# Editing a minibinder against a CsgD family regulator

The target is a DNA-binding CsgD family transcriptional regulator from Micromonosporaceae.

Target sequence: MAFLLRYAAPEPAGGALAIRVVVWQLTPVVTDGVRGWLRCDPRLLPVGPEDRADVVVLDPHGGPPGVVAEAHRRGSRVVAFGPAGLPCRAGAGAGIPCDTGAHACVGQDEGRLALIAAILAVAGGGTATAHAAPQLSERERTALVWWLRSMTKAAVARRMGISPHTVDMYIKRVRAKYAAAGWLLPTKADLLARAVEDGLVGPEDLLEIRRPGPVSP

Starting binder: GLEEIFEELFRIFYAFRRIFYYDDDYDDYYYYYYYYSDEYFRSNSKRILKVYLREKYGNEKLYDEFEKYI

Predicted complex (target, then binder):
């Protein structure tokens, strides 16, 4: 028993270090699979059932009713991870709650990427404002916008007077801030779509990206 | 007319498609996940085009008609 307390030592708030994730009411095989996925992501820390968790991954139909409400009473955000049917409004952020009362819903048939995206989204804000842009520093915003508007990371770095590795670091921090606000944005394209929705980039700016270049026929 | 609007949407759609599939600035941390991202392409393109339709024409619902052509 004492070893669980030592391994469960509090991490700094989830925005600085790993998000604490617990799995409830899943079959042993699915539980082992999900825990394996969590261990492979440095942003996530699987914890035990006695530990405080930022996010609970559960099947709301895998056991007694009221498990979602119990997770809420413990201060955890909830990702419903159930066998099929119509998925809830997974990925909608703080939109219309799903039928289970969970913050997000993911079908087990949607796979690892969808589940991790949902965990990061709900951990970043709970019922966070799904359409609110995160607070980016001036340098983060500049690097993001120039990169999204067709500058290579090397060109952004040169213009900002910094290394390309520093530009990569800014983009990584931008992704982390969006994740804290409820959005998993693993690709440039995901960031671009979110940035368009947030007003940082206009949709018509994409047409300027289409200038003839090394990949154009 | 509607035809001109769809031509604008096609231009933006294909510009985004090129970025999504052919940009070589991938984050190595997430590189593995790109092979499962056709759903993300369609989701992201829909979001971008709806913003365009809302801001320029005040009518995101035109996306539902455009979607029939892609």
């Amino acid at each position: 028993m004492a070893f669980l307390l030592r391994y469960a030592a509090p991490e700094p708030a989830g925005g600085a270090l790993a998000i604490r994730v617990v799995v409830w009411q899943l079959t042993p095989v699915v539980t082992d699979g999900v825990r394996g996925w969590l261990r492979c992501d440095p942003r996530l820390l699987p914890v035990g059932p006695e530990d405080r968790a930022d996010v609970v991954v559960l099947d709301p139909h895998g056991g007694p009713p009221g498990v979602v409400a119990e997770a809420h009473r413990r201060g955890s955000r909830v990702v419903a991870f159930g066998p099929a049917g119509l998925p809830c409004r997974a990925g909608a952020g703080a939109g219309i709650p799903c039928d289970t009362g969970a913050h997000a819903c993911v079908g087990q048939d949607e796979g690892r990427l969808a589940l991790i995206a949902a965990i990061l989204a709900v951990a970043g804000g709970g019922t966070a404002t799904a359409h609110a842009a995160p607070q980016l520093s001036e340098r983060e915003r500049t690097a993001l916008v120039w990169w999204l508007r067709s500058m290579t990371k090397a060109a952004v770095a040169r213009r900002m007077g910094i290394s390309p590795h520093t530009v990569d670091m800014y983009i990584k921090r931008v992704r982390a801030k969006y994740a804290a606000a409820g959005w998993l944005l693993p690709t440039k394209a995901d960031l671009l779509a979110r940035a368009v929705e947030d007003g940082l980039v206009g949709p018509e700016d994409l047409l300027e990206i289409r200038r003839p270049g090394p990949v154009s026929p | 007319g509607l035809e001109e609007i769809f031509e604008e949407l096609f231009r933006i759609f294909y510009a985004f498609r090129r970025i999504f599939y052919y940009d070589d600035d991938y984050d190595d941390y997430y590189y593995y996940y790109y092979y499962y991202s056709d759903e993300y392409f369609r989701s992201n393109s829909k979001r971008i085009l709806k913003v365009y339709l809302r801001e320029k024409y005040g009518n995101e619902k035109l996306y539902d008609e455009f979607e029939k052509y892609i």

All structures and binding changes here are computed predictions, not measurements.

## 1. Position 47

Binder R47, in helix 2, forms a salt bridge with target E197. With R to Y at position 47, predicted binding comes out weaker than for the reference (the best design so far, here the starting binder). The mutant has no reliable pose to inspect, though losing the charge pair is a plausible cause.

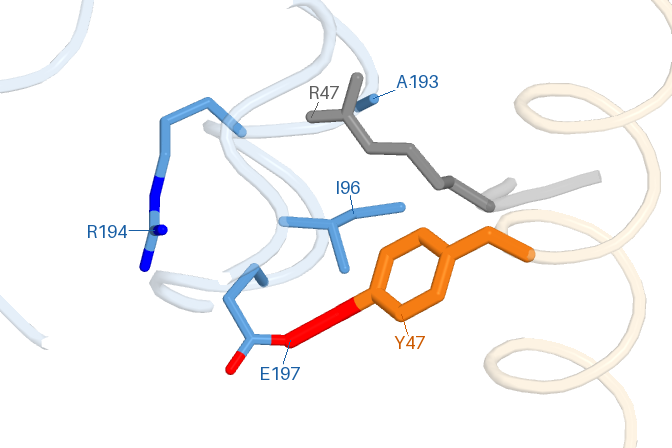
R to Y at position 47 near target A193, R194 and E197, with the old side chain gray, the new one orange and target residues blue. Only one of the repeated predictions is pictured each time, with dashes for its possible hydrogen bonds; the description keeps to bonds found in a majority of the models.

## 2. Position 15

Binder A15, in helix 1, rests against target L206 and L207. For predicted binding, A to L at position 15 is detrimental. The leucine meets target I209 instead, the binder moves, and its F16 and I19 lose hydrophobic contacts. The larger side chain probably crowds a snug spot.

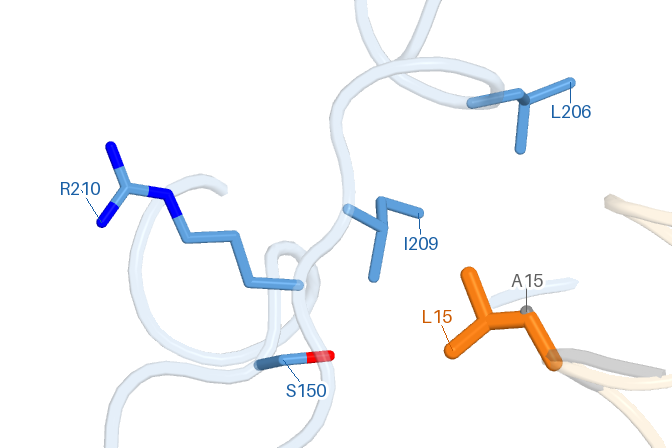
A to L at position 15 near target L206 and I209.

## 3. Position 33

Binder Y33 is a loop residue with no lasting target contact. Edited by Y to P at position 33, the binder is predicted to bind more strongly. Proline makes no steady contact either, and as the pose changes, binder N44 loses its hydrogen bond to target D190. The contacts don't explain the gain, though proline may usefully stiffen the loop. This mutant becomes the reference.

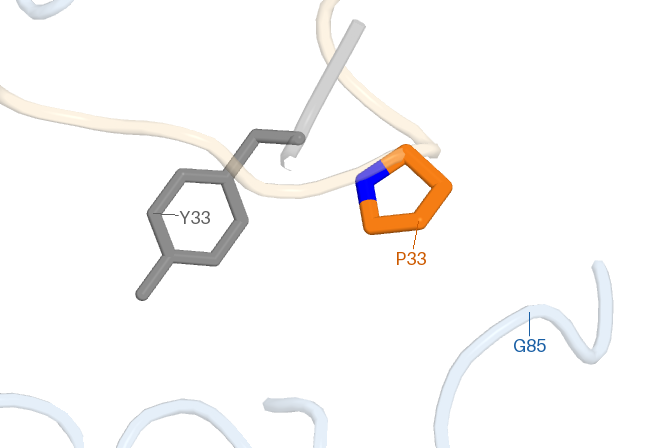
Y to P at position 33 near target G85.

## 4. Positions 34 and 55

Here Y to A at position 34 and E to F at position 55 are examined together. Binder Y34, in the loop, now has no steady contact, while E55, in helix 2, grazes target P203. Predicted binding is diminished. Neither new residue engages the target, and binder A15, F16 and I19 all slip off target L206. That may be the cost, but neither edit can be singled out.

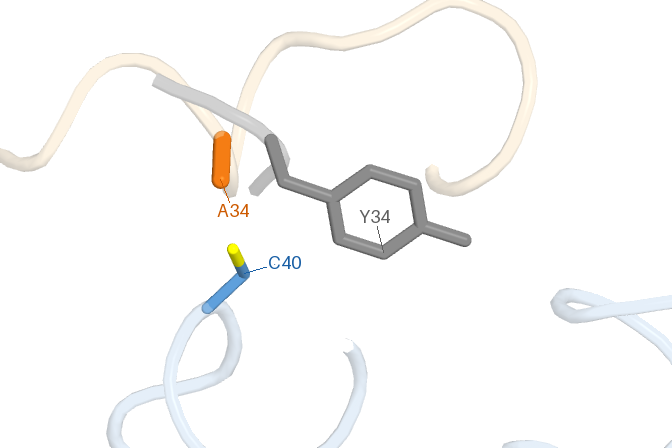
Y to A at position 34 near target C40.

## 5. Position 19

Binder I19, in helix 1, nestles against target L192, L206 and I209. I to A at position 19 is expected to lower affinity. Alanine only brushes target K188, and binder D23 loses its salt bridge to that lysine. A methyl group is probably too small to cover this hydrophobic patch.

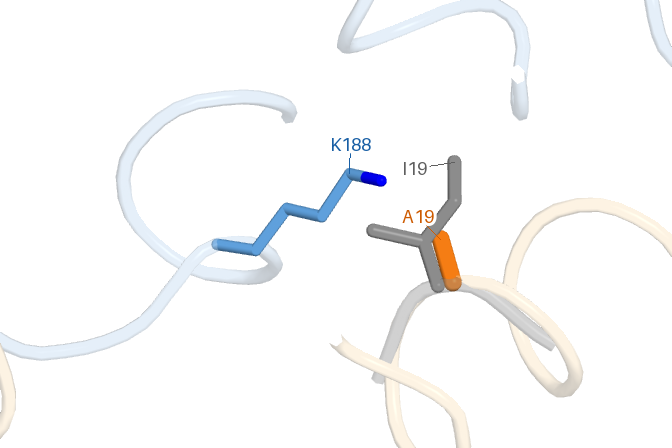
I to A at position 19 near target K188.

## 6. Position 35

Binder Y35, in the loop, lies against target P186 and T187. With Y to F at position 35, modelled binding is about equal to the reference. Phenylalanine keeps both contacts, suggesting the hydroxyl is dispensable. The reference keeps tyrosine.

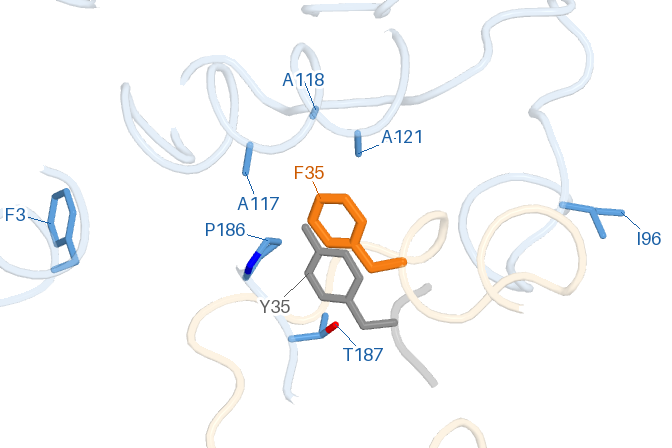
Y to F at position 35 near target P186 and T187.

## 7. Positions 40 and 43

This mutant combines Y to H at position 40 with S to Y at position 43, both in helix 2. Binder Y40 hydrogen-bonds to target D190, while S43 has no steady partner. For predicted binding, the pair is beneficial.

H40 keeps the hydrogen bond and touches target L113, while Y43 reaches target L113 and A114. Binder N44 regains its bond to D190, and binder E39 pairs with target R112. The wider footprint may help, though the credit cannot be divided. Both edits join the reference.

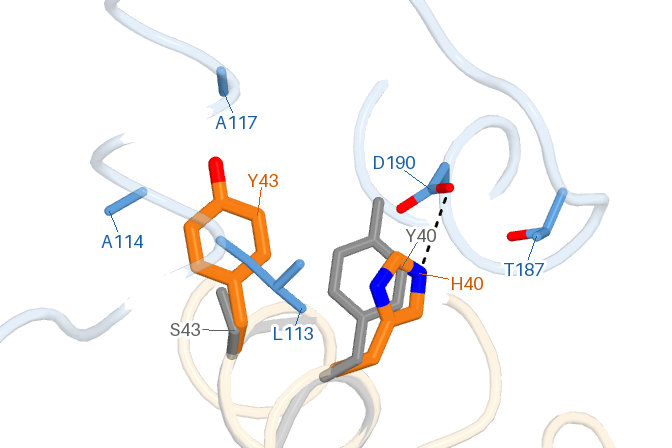
Y to H at position 40 and S to Y at position 43 near target L113, A114 and D190.

## 8. Position 46

Binder K46, in helix 2, has no regular contact with the target. After K to R at position 46, the binder should bind about as strongly, according to the model. Arginine finds no partner either. Binder H40 and Y43 leave target L113 without evident cost, so those contacts may be optional. The edit is not kept.

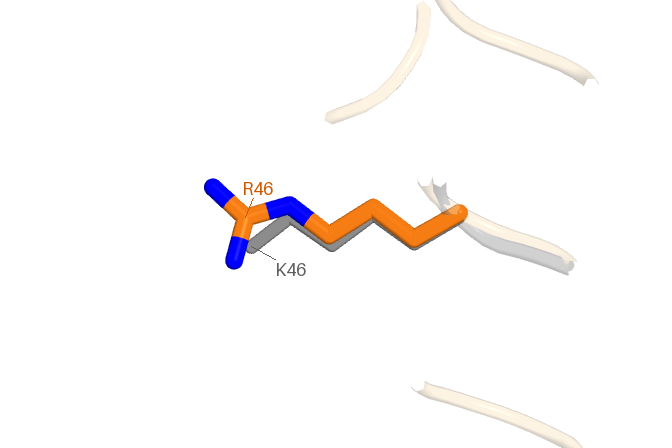
K to R at position 46, with no target residue close enough to draw.

## 9. Position 32

Next is Y to S at position 32. This binder loop tyrosine touches target C40, D41 and P42 and hydrogen-bonds to the C40 backbone. Predicted binding is essentially unaffected. Serine holds none of those contacts, so they seem to contribute little. The reference stands.

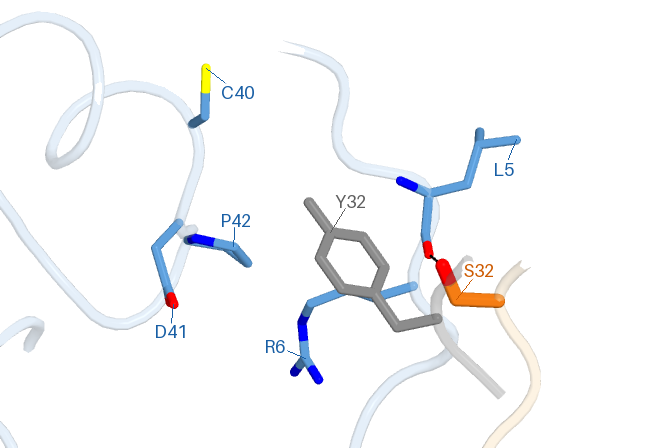
Y to S at position 32 near target C40, D41 and P42.

## 10. Position 11

Binder R11, in helix 1, just skims target L207. R to E at position 11 is expected to leave affinity intact. Glutamate skims the same leucine, and with no charged partner, the reversal probably matters little. Arginine stays.

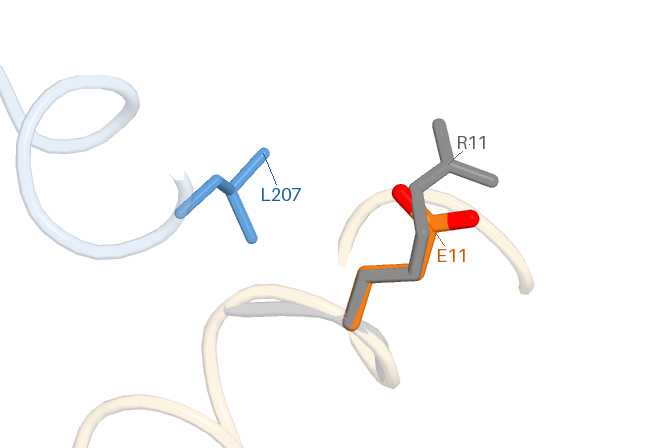
R to E at position 11 near target L207.

## 11. Position 26

Binder Y26, in the loop, makes glancing contact with target R6 and K153. With Y to D at position 26, computed binding roughly matches the reference. Aspartate approaches target W147, R175, T187 and K188 but forms no salt bridge, which may be why nothing is gained. The edit is dropped.

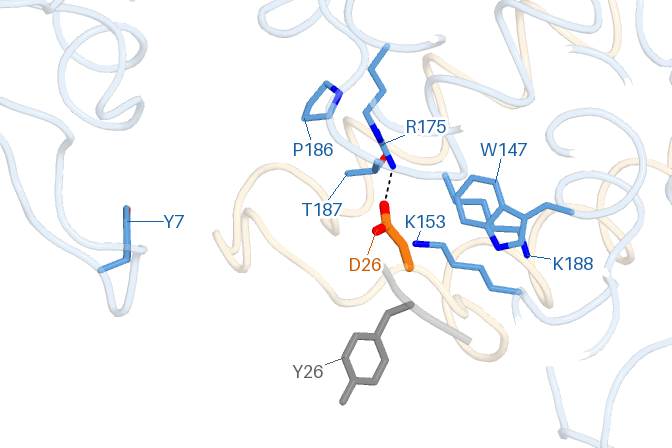
Y to D at position 26 near target W147, R175, T187 and K188.

## 12. Position 51

Binder V51, in helix 2, sits against target V196, E197 and P203. For predicted binding, V to I at position 51 is severely detrimental. Isoleucine touches the same residues, but the binder shifts and its F16 and I19 lose target L206. Even one extra carbon may overfill this site and displace helix 1.

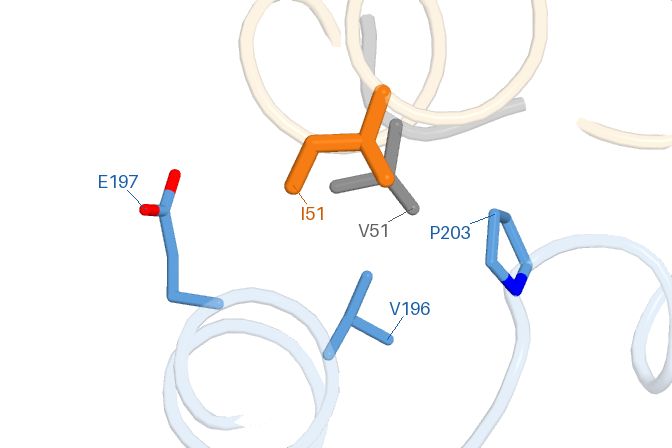
V to I at position 51 near target V196, E197 and P203.

## 13. Position 47

Binder R47 still pairs with target E197, while lying near the like-charged target R194. Given R to M at position 47, the binder is predicted to bind less strongly. Methionine touches target A193 and E197 but cannot form the salt bridge. Together with the tyrosine result, this suggests the charge is worth keeping despite R194.

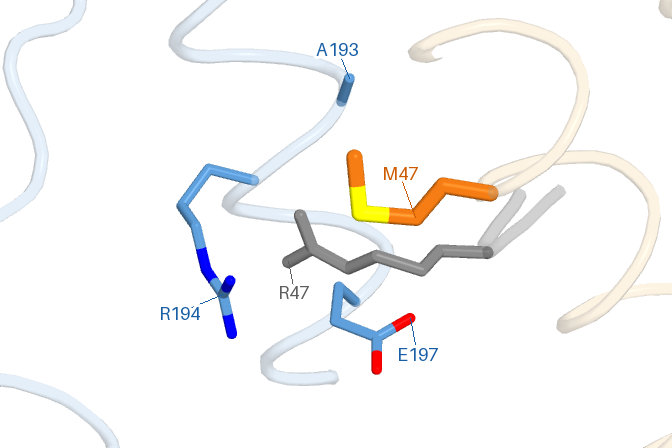
R to M at position 47 near target A193, R194 and E197.

## 14. Positions 32 and 36

Here Y to F at position 32 is combined with Y to F at position 36. In the binder loop, Y32 contacts target C40 to P42, and Y36 leans on target T187. Modelled binding is largely unchanged. F32 loses its contacts, F36 only grazes T187, and binder D28 gains a salt bridge with target R175. Neither hydroxyl looks essential, and neither edit is kept.

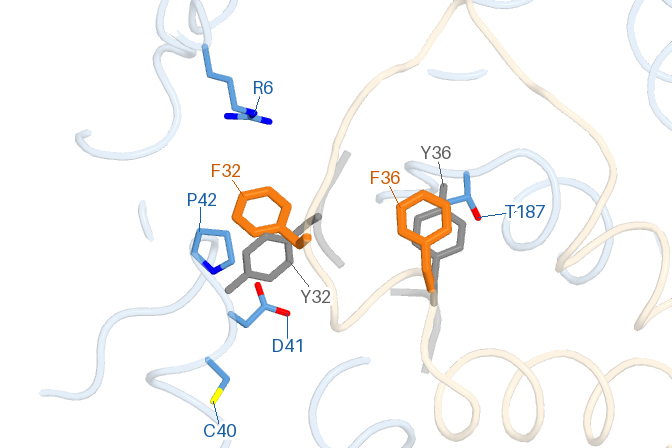
Y to F at positions 32 and 36 near target C40, D41, P42 and T187.

## 15. Position 52

Binder Y52, in helix 2, covers target P203 and E204. Y to F at position 52 is expected to preserve affinity. Both contacts survive, so the ring appears sufficient. The reference is unchanged.

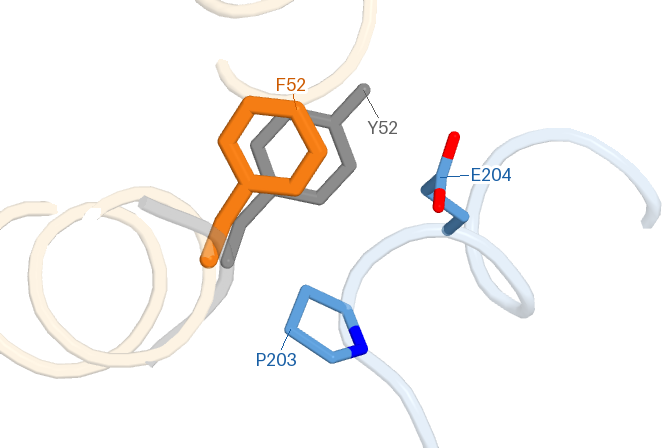
Y to F at position 52 near target P203 and E204.

## 16. Positions 19 and 40

Binder I19 touches target L192 and L206, while H40 touches target L113 and hydrogen-bonds to target D190. With I to L at position 19 and H to D at position 40, predicted binding falls below the reference. L19 trades L206 for target A189. D40 gains a salt bridge with target R112 but loses the bond to D190, which it may repel. Either edit could be responsible.

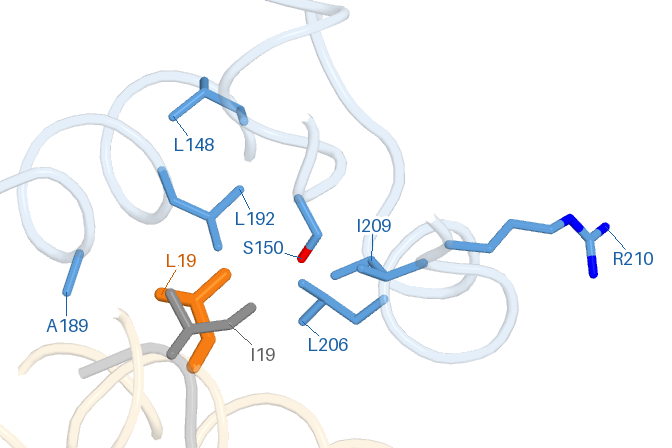
I to L at position 19 near target A189, L192 and L206.

## 17. Position 44

Binder N44, in helix 2, hydrogen-bonds to target D190 and touches target A193. For predicted binding, N to L at position 44 is beneficial. Leucine gives up the hydrogen bond and settles against target A189, D190 and A193. Covering the two alanines with a nonpolar side chain probably outweighs that loss. The edit is carried forward.

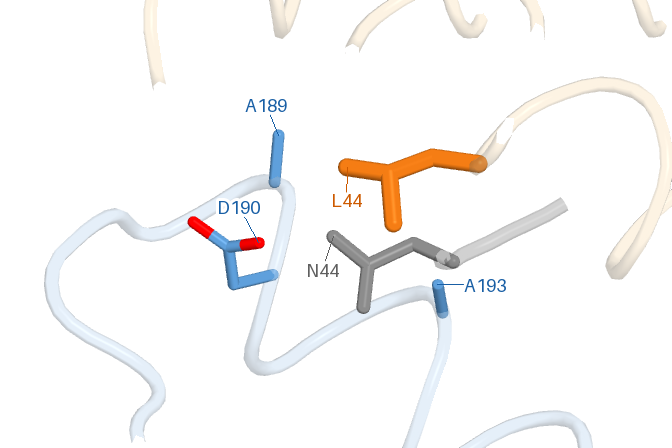
N to L at position 44 near target A189, D190 and A193.

## What this target wants

The best design is mutant 17, carrying P33, H40, Y43 and L44. Its predicted binding is far stronger than the starting binder's, and its interface is confidently modelled.

Final binder: GLEEIFEELFRIFYAFRRIFYYDDDYDDYYYYPYYYSDEHFRYLSKRILKVYLREKYGNEKLYDEFEKYI

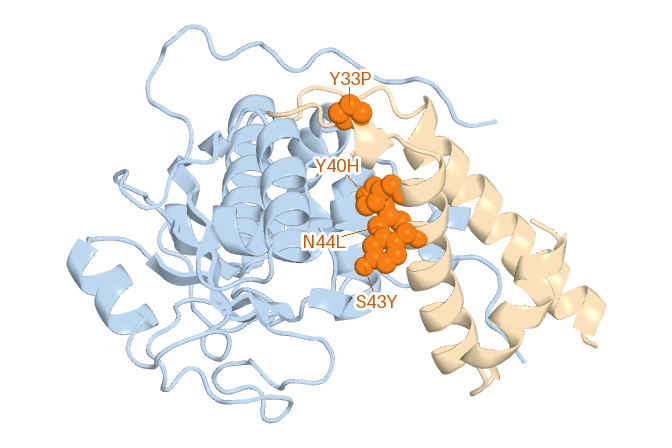
The final complex, with the target pale blue, the binder pale orange and the side chains that differ from the start as orange spheres.

The predictions favor a closely fitted hydrophobic core. Binder I12, A15, F16, I19 and F20 cover the target surface around A189, L192, L206 and L207, while binder L44, I48, V51 and Y52 extend across target A193, V196 and P203. Size appears to matter: small at 15, a substantial aliphatic side chain at 19, leucine over asparagine at 44, valine at 51 and a ring at 52.

Around that core, they favor arginine at 47 facing target E197. The final model also has binder H40 hydrogen-bonded to target D190, and salt bridges from binder D23, D27 and K56 to target K188, K153 and E204, respectively, though none was tested alone. Proline at 33 helps without a steady contact, and binder positions 11, 26, 32, 35, 36 and 46 tolerate the edits tried.

The predictions argue against shrinking 19, removing the charge at 47, or adding bulk at 15 and especially 51.